# Fitting a minibinder to an SRPBCC family protein

How can a small helical protein cover a greasy surface while accommodating the charges beside it? That is the problem posed by this SRPBCC family protein from Companilactobacillus. The site combines a helical stretch rich in leucine, isoleucine and phenylalanine with nearby loops, and carries both acidic and basic side chains.

Target sequence: MEELLMKKLFTNTVLIKENLSKVQQVLMDGPQLMRWNPAISSLKNGTNNSFIIHRNDPAINSDEVLTIESKDQQVSYRSINGRLEYQLIFNLVEKVGSTLVTEDFYLLKDETLAIVFLQPIAKQAFNRNLNGLKRIIEINK

Starting binder, 75 residues: MSLRKIIKKRFEKLIDFAEKKNLKNEELGEELRELRDAFDNVDDDDDDDEEVDELLKKFFRLFFLVLDLYEKRRR

Predicted complex (target, then binder):
């Protein structure tokens, strides 16, 4: 494949002890982002199911516009207007008593330096948030 | 591997990159010194999130400065 436009940078997974529809509902609910993304200091509604997000330092994207979409058993976050523009795709698979969440991160633009220098840091930061998602969902069971 | 160690490895690679591309200015030199000092002054006690957050903050500042200088030079 010649294009570099949507290269998967990393994958994280988590197993959440809750049914798929509930996990999907939380992922789709923009205002709930602040419950499991502690760096987010403000979140405001935009247009067309988008959210204007500000993050406290340290942050790669101090400001961004995040659009949330869902189809079938997949939730997609698309982030623009930040220093790194990305798409985060959550694939949900039902397990017995649980939901397996696979989080795939894609850069929307060719950012060779970001890939080399930021990838392992970003992977760990998104994984911490993903485990935060598990925590808030399982506490509310 | 701890996040502190990950940041340190990326910092070392970023220094090598800046040197290889001959990227220099006064602001870059200061940011490099500050981050290097932050690593040198801290024993690896697996310290709290606040210290790691400060390292990340300095690293992101340095990275974007290097990126800006590199992009400007390529024009």
């Amino acid at each position: 494949m010649e294009e570099l436009l949507m290269k998967k940078l990393f994958t994280n997974t988590v197993l959440i002890k809750e049914n798929l529809s509930k996990v999907q509902q939380v992922l789709m609910d923009g205002p709930q982002l602040m419950r499991w993304n502690p760096a987010i200091s403000s979140l405001k509604n935009g247009t067309n199911n988008s959210f204007i997000i500000h993050r406290n330092d340290p942050a790669i994207n101090s400001d961004e516009v995040l659009t949330i979409e869902s189809k079938d058993q997949q939730v997609s976050y698309r982030s623009i207007n930040g220093r790194l523009e990305y798409q985060l795709i959550f694939n949900l698979v039902e397990k017995v008593g649980s939901t397996l969440v696979t989080e795939d991160f894609y850069l929307l633009k060719d950012e060779t330096l970001a890939i080399v220098f930021l990838q392992p840091i970003a992977k760990q930061a998104f994984n911490r948030n993903l485990n935060g998602l598990k925590r808030i969902i399982e506490i509310n069971k | 591997m701890s996040l502190r160690k990950i940041i340190k490895k990326r910092f070392e690679k970023l220094i090598d990159f800046a040197e290889k591309k001959n990227l220099k200015n006064e602001e870059l030199g200061e940011e490099l010194r500050e981050l290097r000092d932050a690593f040198d002054n801290v024993d690896d006690d697996d310290d709290d999130d606040e210290e790691v957050d400060e390292l990340l903050k300095k690293f992101f500042r340095l990275f974007f400065l290097v990126l800006d200088l590199y992009e400007k030079r390529r024009r």

All structures and binding effects here are predicted by computer, and none is measured in a laboratory.

The binder meets the target with its first and third helices. Each design changes the working design, meaning the best so far, and is compared with it.

## Y70H

Q: What does Y70H do in the binder's third helix?

A: Predicted affinity is essentially unchanged, so Tyr70 stays. Histidine rests against target Leu113 just as tyrosine does, suggesting that a smaller, more polar ring serves here too.

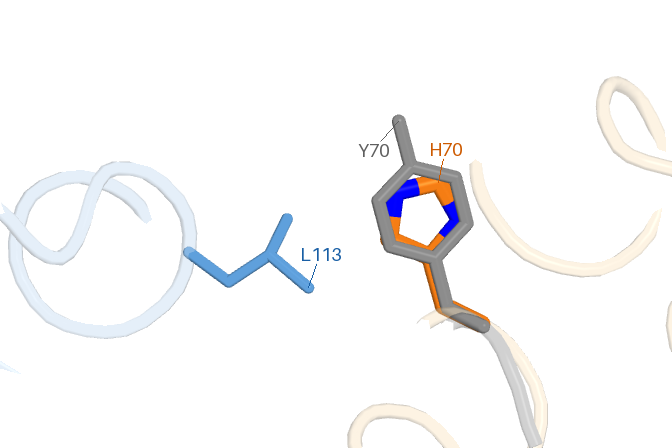
Y70H beside target Leu113, with the old side chain gray, the new one orange and target residues blue. Dashes in these pictures mark polar contacts in a single prediction; the text goes by what most predictions agree on, which may be fewer bonds.

## L56F

Q: How does L56F, also in the third helix, fare?

A: The predicted effect is strongly negative, and Leu56 stays. Phenylalanine touches the same target residues as leucine, Pro58 and Ile121, but binder Phe60 loses contact with that proline. A rigid ring probably crowds a space that suits leucine.

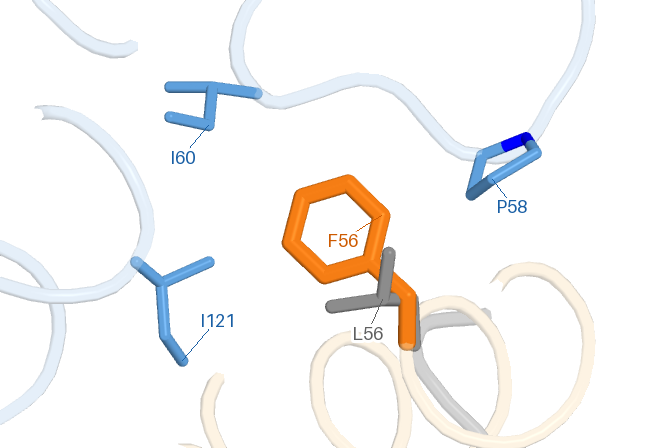
L56F with target Pro58, Ile60 and Ile121.

## L3Q and R10Y

Q: What follows from pairing L3Q and R10Y in the first helix?

A: Predicted affinity is lower, and neither change is kept. Binder Leu3 lies against target Ile121 and Gln124, whereas glutamine only grazes Gln124 and Arg128. Tyr10 retains arginine's contacts with target Phe117 and Pro120 but loses its hydrogen bond to the Val116 backbone. Binder Asp68 gains a salt bridge to target Arg83, while binder Glu71 nears the like-charged target Glu111. Lost hydrophobic packing at position 3 may matter, but the changes cannot be separated.

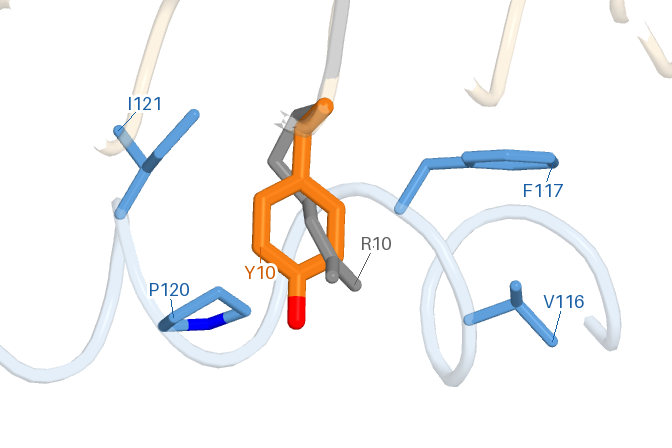
R10Y with target Val116, Phe117, Pro120 and Ile121.

## L14I and F17S

Q: Farther along that helix, what do L14I and F17S do?

A: Predicted affinity is much lower, and both are dropped. Binder Leu14 and Phe17 cover target Phe117, with Phe17 also reaching Leu113. The new design cannot be placed reliably on the target, so its contacts are unknown. Serine removes a large nonpolar surface and isoleucine branches closer to the backbone; either could undermine this patch.

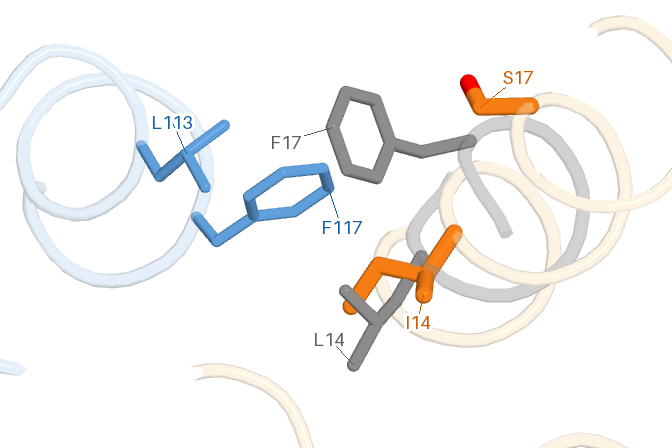
L14I and F17S, laid onto the earlier design's pose, with target Leu113 and Phe117.

## D53N

Q: Does removing a third-helix charge with D53N matter?

A: The predicted effect is neutral, leaving Asp53 in place. Both side chains lean on target Pro58, a contact that apparently needs no charge.

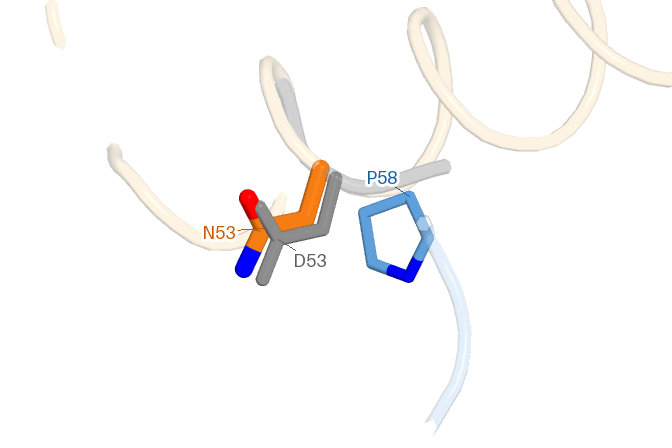
D53N beside target Pro58.

## R10V

Q: What happens with R10V in the first helix?

A: Predicted affinity holds steady, and Arg10 remains. Valine still touches target Phe117 but gives up Pro120 and the hydrogen bond to the Val116 backbone. That bond seems to contribute little overall, perhaps because water can replace it.

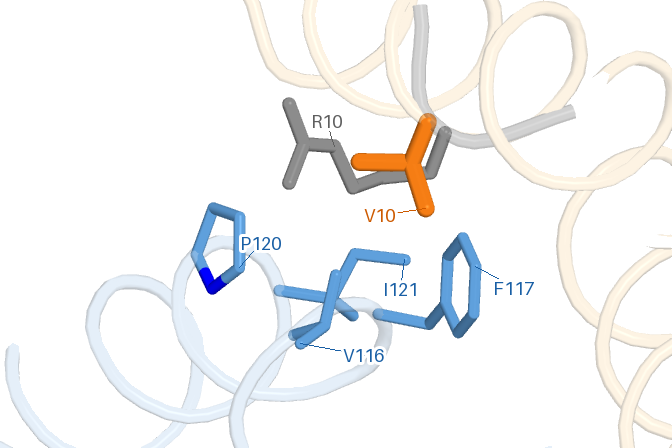
R10V with target Val116, Phe117, Pro120 and Ile121.

## F60W and F64E

Q: How does the third helix respond to F60W and F64E?

A: The pair has a negative predicted effect and is set aside. Binder Phe60 spans target Pro58, Ala59, Ile60, Leu118 and Ile121; tryptophan loses Pro58 and Ile121. Glu64 only brushes target Arg83, against which phenylalanine rests. Binder Asp53 and Leu56 also leave Pro58. The larger ring may displace the helix, though neither change is tested alone.

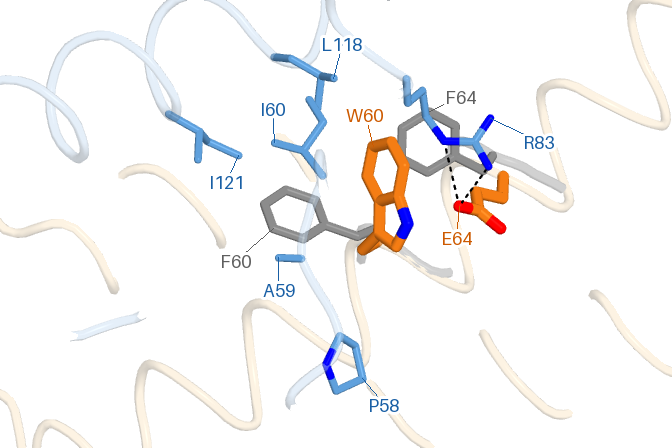
F60W and F64E with target Pro58, Ala59, Ile60, Arg83, Leu118 and Ile121.

## K24D

Q: What does K24D, a charge reversal in a binder loop, do?

A: It makes no appreciable difference to predicted affinity and is not adopted. Neither side chain makes lasting contact with the target, which probably explains the indifference.

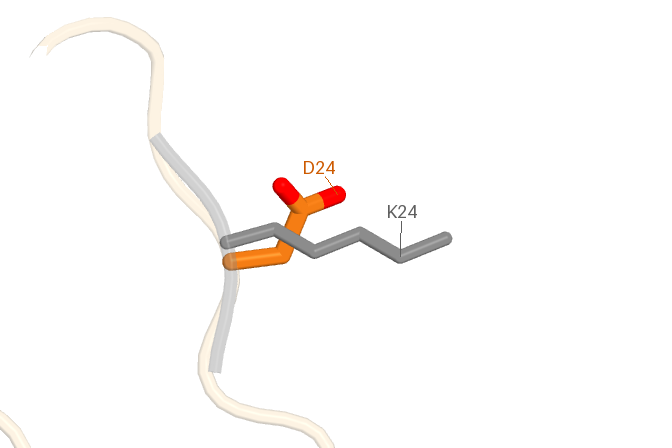
K24D, with no target residue near enough to be drawn.

## L56Y

Q: What is the result of L56Y in the third helix?

A: Predicted affinity is far lower, so leucine is retained. Tyrosine keeps target Ile121 but trades Pro58 for Ala125. New salt bridges, from binder Asp53 to target Arg128 and binder Lys57 to target Asp57, do not compensate. Together with L56F, this suggests that the space suits an aromatic ring poorly.

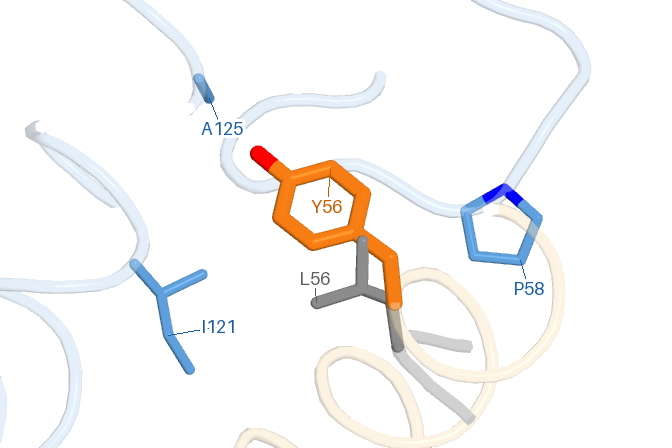
L56Y with target Pro58, Ile121 and Ala125.

## D53W and K57A

Q: How do D53W and K57A fare together in the same helix?

A: Their predicted effect is negative, and neither is carried forward. Trp53 keeps aspartate's contact with target Pro58 and adds Arg128. Ala57 touches Pro58 instead of target Asp57, lysine's partner. Losing a positive charge beside that aspartate could be the cost, as could tryptophan's bulk.

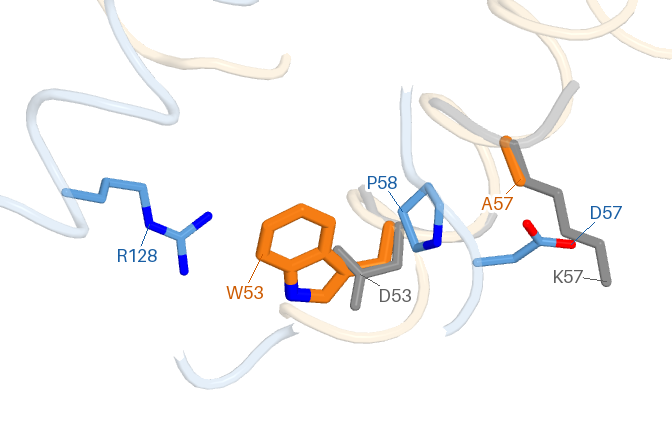
D53W and K57A with target Asp57, Pro58 and Arg128.

## D49E and D53E

Q: What comes of lengthening the third helix's acids with D49E and D53E?

A: Predicted affinity stays about level, and both aspartates remain. Position 53 still touches target Pro58, while position 49, previously without a steady partner, forms a salt bridge with target Arg128. Such a pair may gain little over leaving both charges in water.

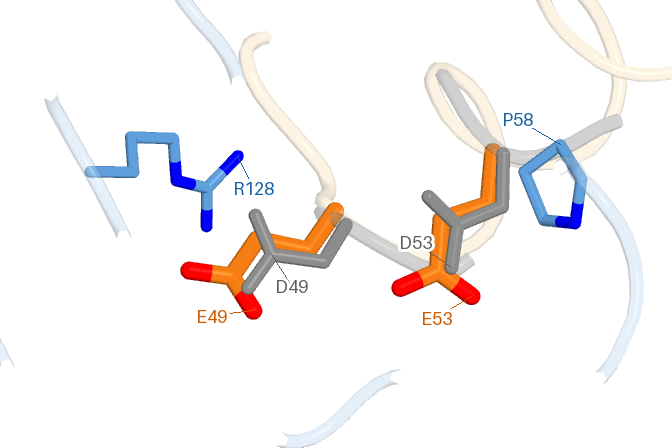
D49E and D53E with target Pro58 and Arg128.

## L3Y and D49G

Q: What about L3Y in the first helix with D49G in the third?

A: The predicted effect is negligible, so the working design stands. Tyr3 preserves leucine's contacts with target Ile121 and Gln124 and adds a hydrogen bond to the Ile121 backbone. Gly49, like aspartate, has no steady partner. Binder Asp68 gains a salt bridge to target Arg83, but binder Leu56 leaves target Ile121, so gains and losses may cancel.

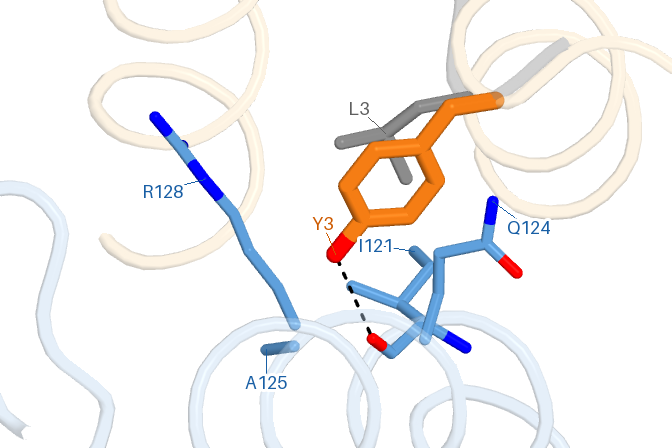
L3Y with target Ile121, Gln124, Ala125 and Arg128.

## Y70F

Q: Does Y70F, which removes a hydroxyl from the third helix, matter?

A: Predicted affinity is about the same, and tyrosine stays. The ring still meets target Leu113, so the hydroxyl appears dispensable.

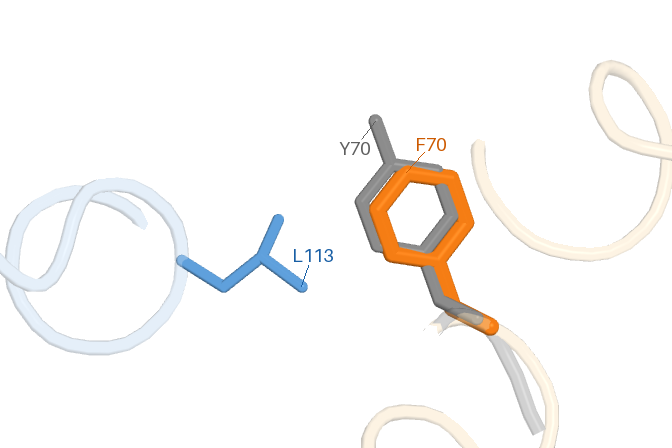
Y70F beside target Leu113.

## F63L

Q: What does F63L do in the middle of the third helix?

A: The predicted effect is positive, and this becomes the working design. Leucine keeps phenylalanine's contacts with target Phe117 and Leu118 but releases Leu113, while binder Leu67 gains target Ala114. A smaller hydrophobic side chain may let the helices settle together more comfortably.

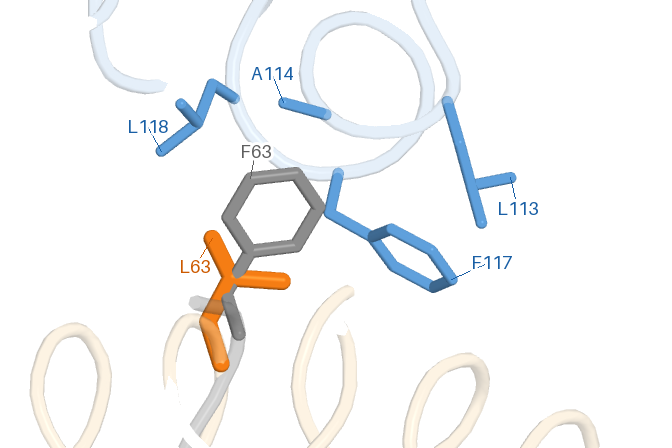
F63L with target Leu113, Ala114, Phe117 and Leu118.

## L3Y and F64V

Q: With Leu63 in place, how do L3Y and F64V fare?

A: Predicted affinity is lower, and both are discarded. Binder Leu3 now touches only target Gln124; tyrosine adds Ile121 and Arg128, plus hydrogen bonds to the Ile121 and Ala125 backbones. However, Val64 merely skims target Ala59, Ile60 and Arg83, losing phenylalanine's firmer contact with the arginine, and binder Leu56 leaves target Pro58 and Ile121. Since L3Y appears in an earlier neutral pair, valine is the likelier cause, though the backgrounds differ.

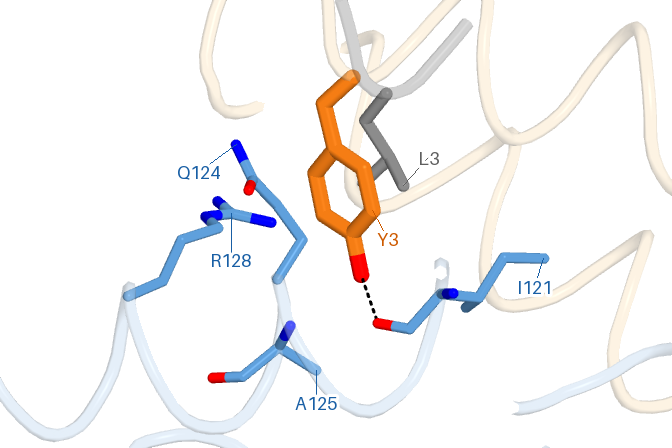
L3Y with target Ile121, Gln124, Ala125 and Arg128.

## R10M

Q: What is the effect of R10M in the first helix?

A: Predicted affinity hardly moves, and arginine stays. Methionine keeps the contacts with target Phe117 and Pro120 without the hydrogen bond to Val116. As with valine, nonpolar contact seems sufficient.

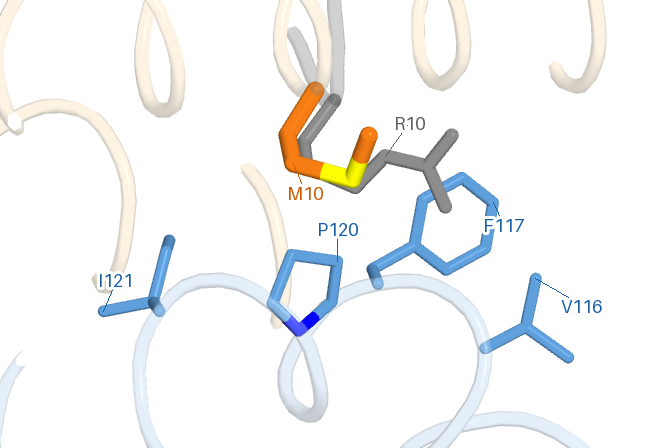
R10M with target Val116, Phe117, Pro120 and Ile121.

## L3M and F64E

Q: What happens when L3M is paired with F64E?

A: Predicted affinity is higher, and both join the working design. Flexible Met3 reaches target Ile121 as well as leucine's partner, Gln124. Glu64 replaces a ring resting on target Arg83 with a salt bridge, while binder Phe60 loses target Ile121. Either change could supply the gain. Glu64 forms no such bridge in the earlier design with Trp60, so its value probably depends on its neighbors.

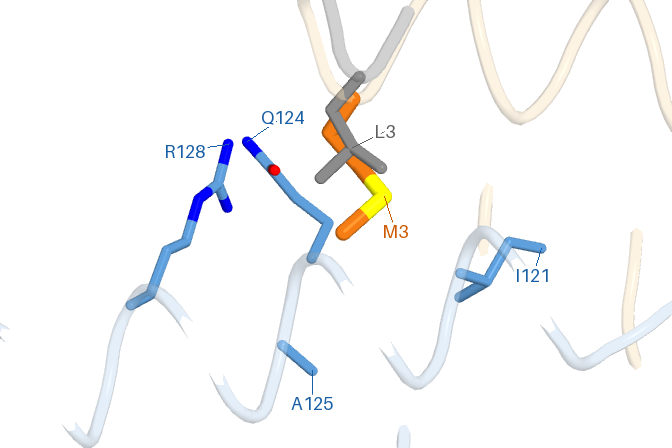
L3M with target Ile121, Gln124, Ala125 and Arg128.

## L14N and F60Q

Q: What do L14N and F60Q, which put amides in both helices, do?

A: The predicted effect is negative, and neither is kept. The binder adopts a different pose. Asn14 abandons leucine's partner, target Phe117, touching Val116 and Pro120 and hydrogen bonding to Gln119 and the Val116 backbone. Gln60 touches target Ile60 and Ile121 but loses phenylalanine's contacts with Pro58, Ala59 and Leu118. The new polar bonds apparently cannot replace the lost hydrophobic packing.

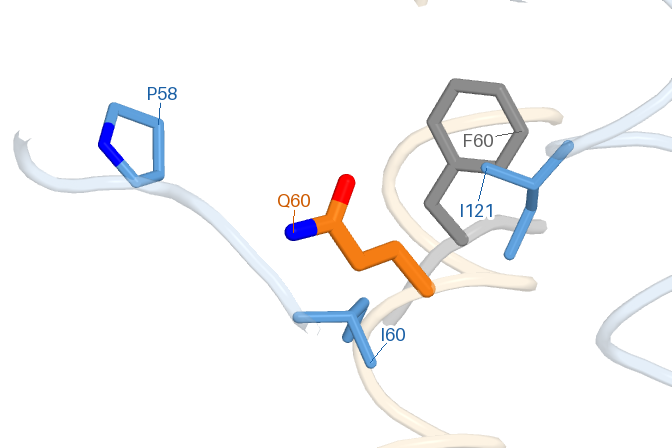
F60Q with target Pro58, Ile60 and Ile121, the old binder laid onto the new pose.

## What this target wants

The best design carries L3M, F63L and F64E. Its predicted affinity is much higher than the starting binder's, and its interface is modelled with confidence.

Final sequence: MSMRKIIKKRFEKLIDFAEKKNLKNEELGEELRELRDAFDNVDDDDDDDEEVDELLKKFFRLLELVLDLYEKRRR

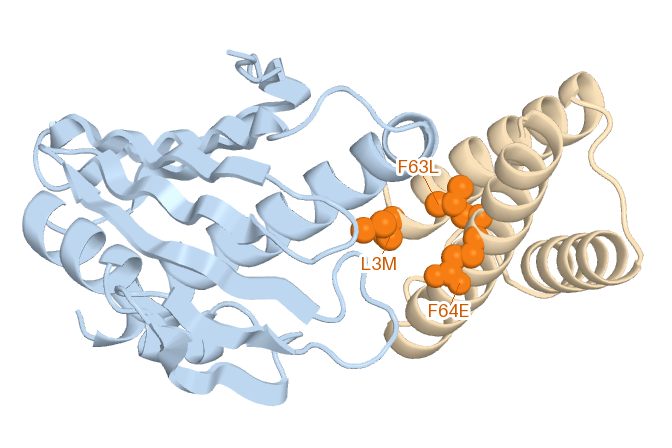
The final complex, with the target pale blue, the binder pale orange and side chains that differ from the start as orange spheres.

The predictions favor a hydrophobic center with carefully sized side chains. Binder Leu56 fits between target Pro58 and Ile121, and Leu63 suits target Phe117 and Leu118 better than phenylalanine does. Binder Phe60 spans the target loop and Leu118, while binder Leu14 and Phe17 cover target Phe117, although these residues are tested only in paired changes.

Around that center, the predictions favor binder Met3 against target Ile121 and Gln124, combined with binder Glu64 opposite target Arg83. Binder position 10 tolerates valine or methionine, position 53 asparagine or glutamate, and position 70 histidine or phenylalanine.

They argue against aromatic rings at binder position 56 and, less certainly, against tryptophan at 60 or polar replacements at 14, 17 and 60. Extra hydrogen bonds and salt bridges bring no predicted benefit in designs that give up central packing.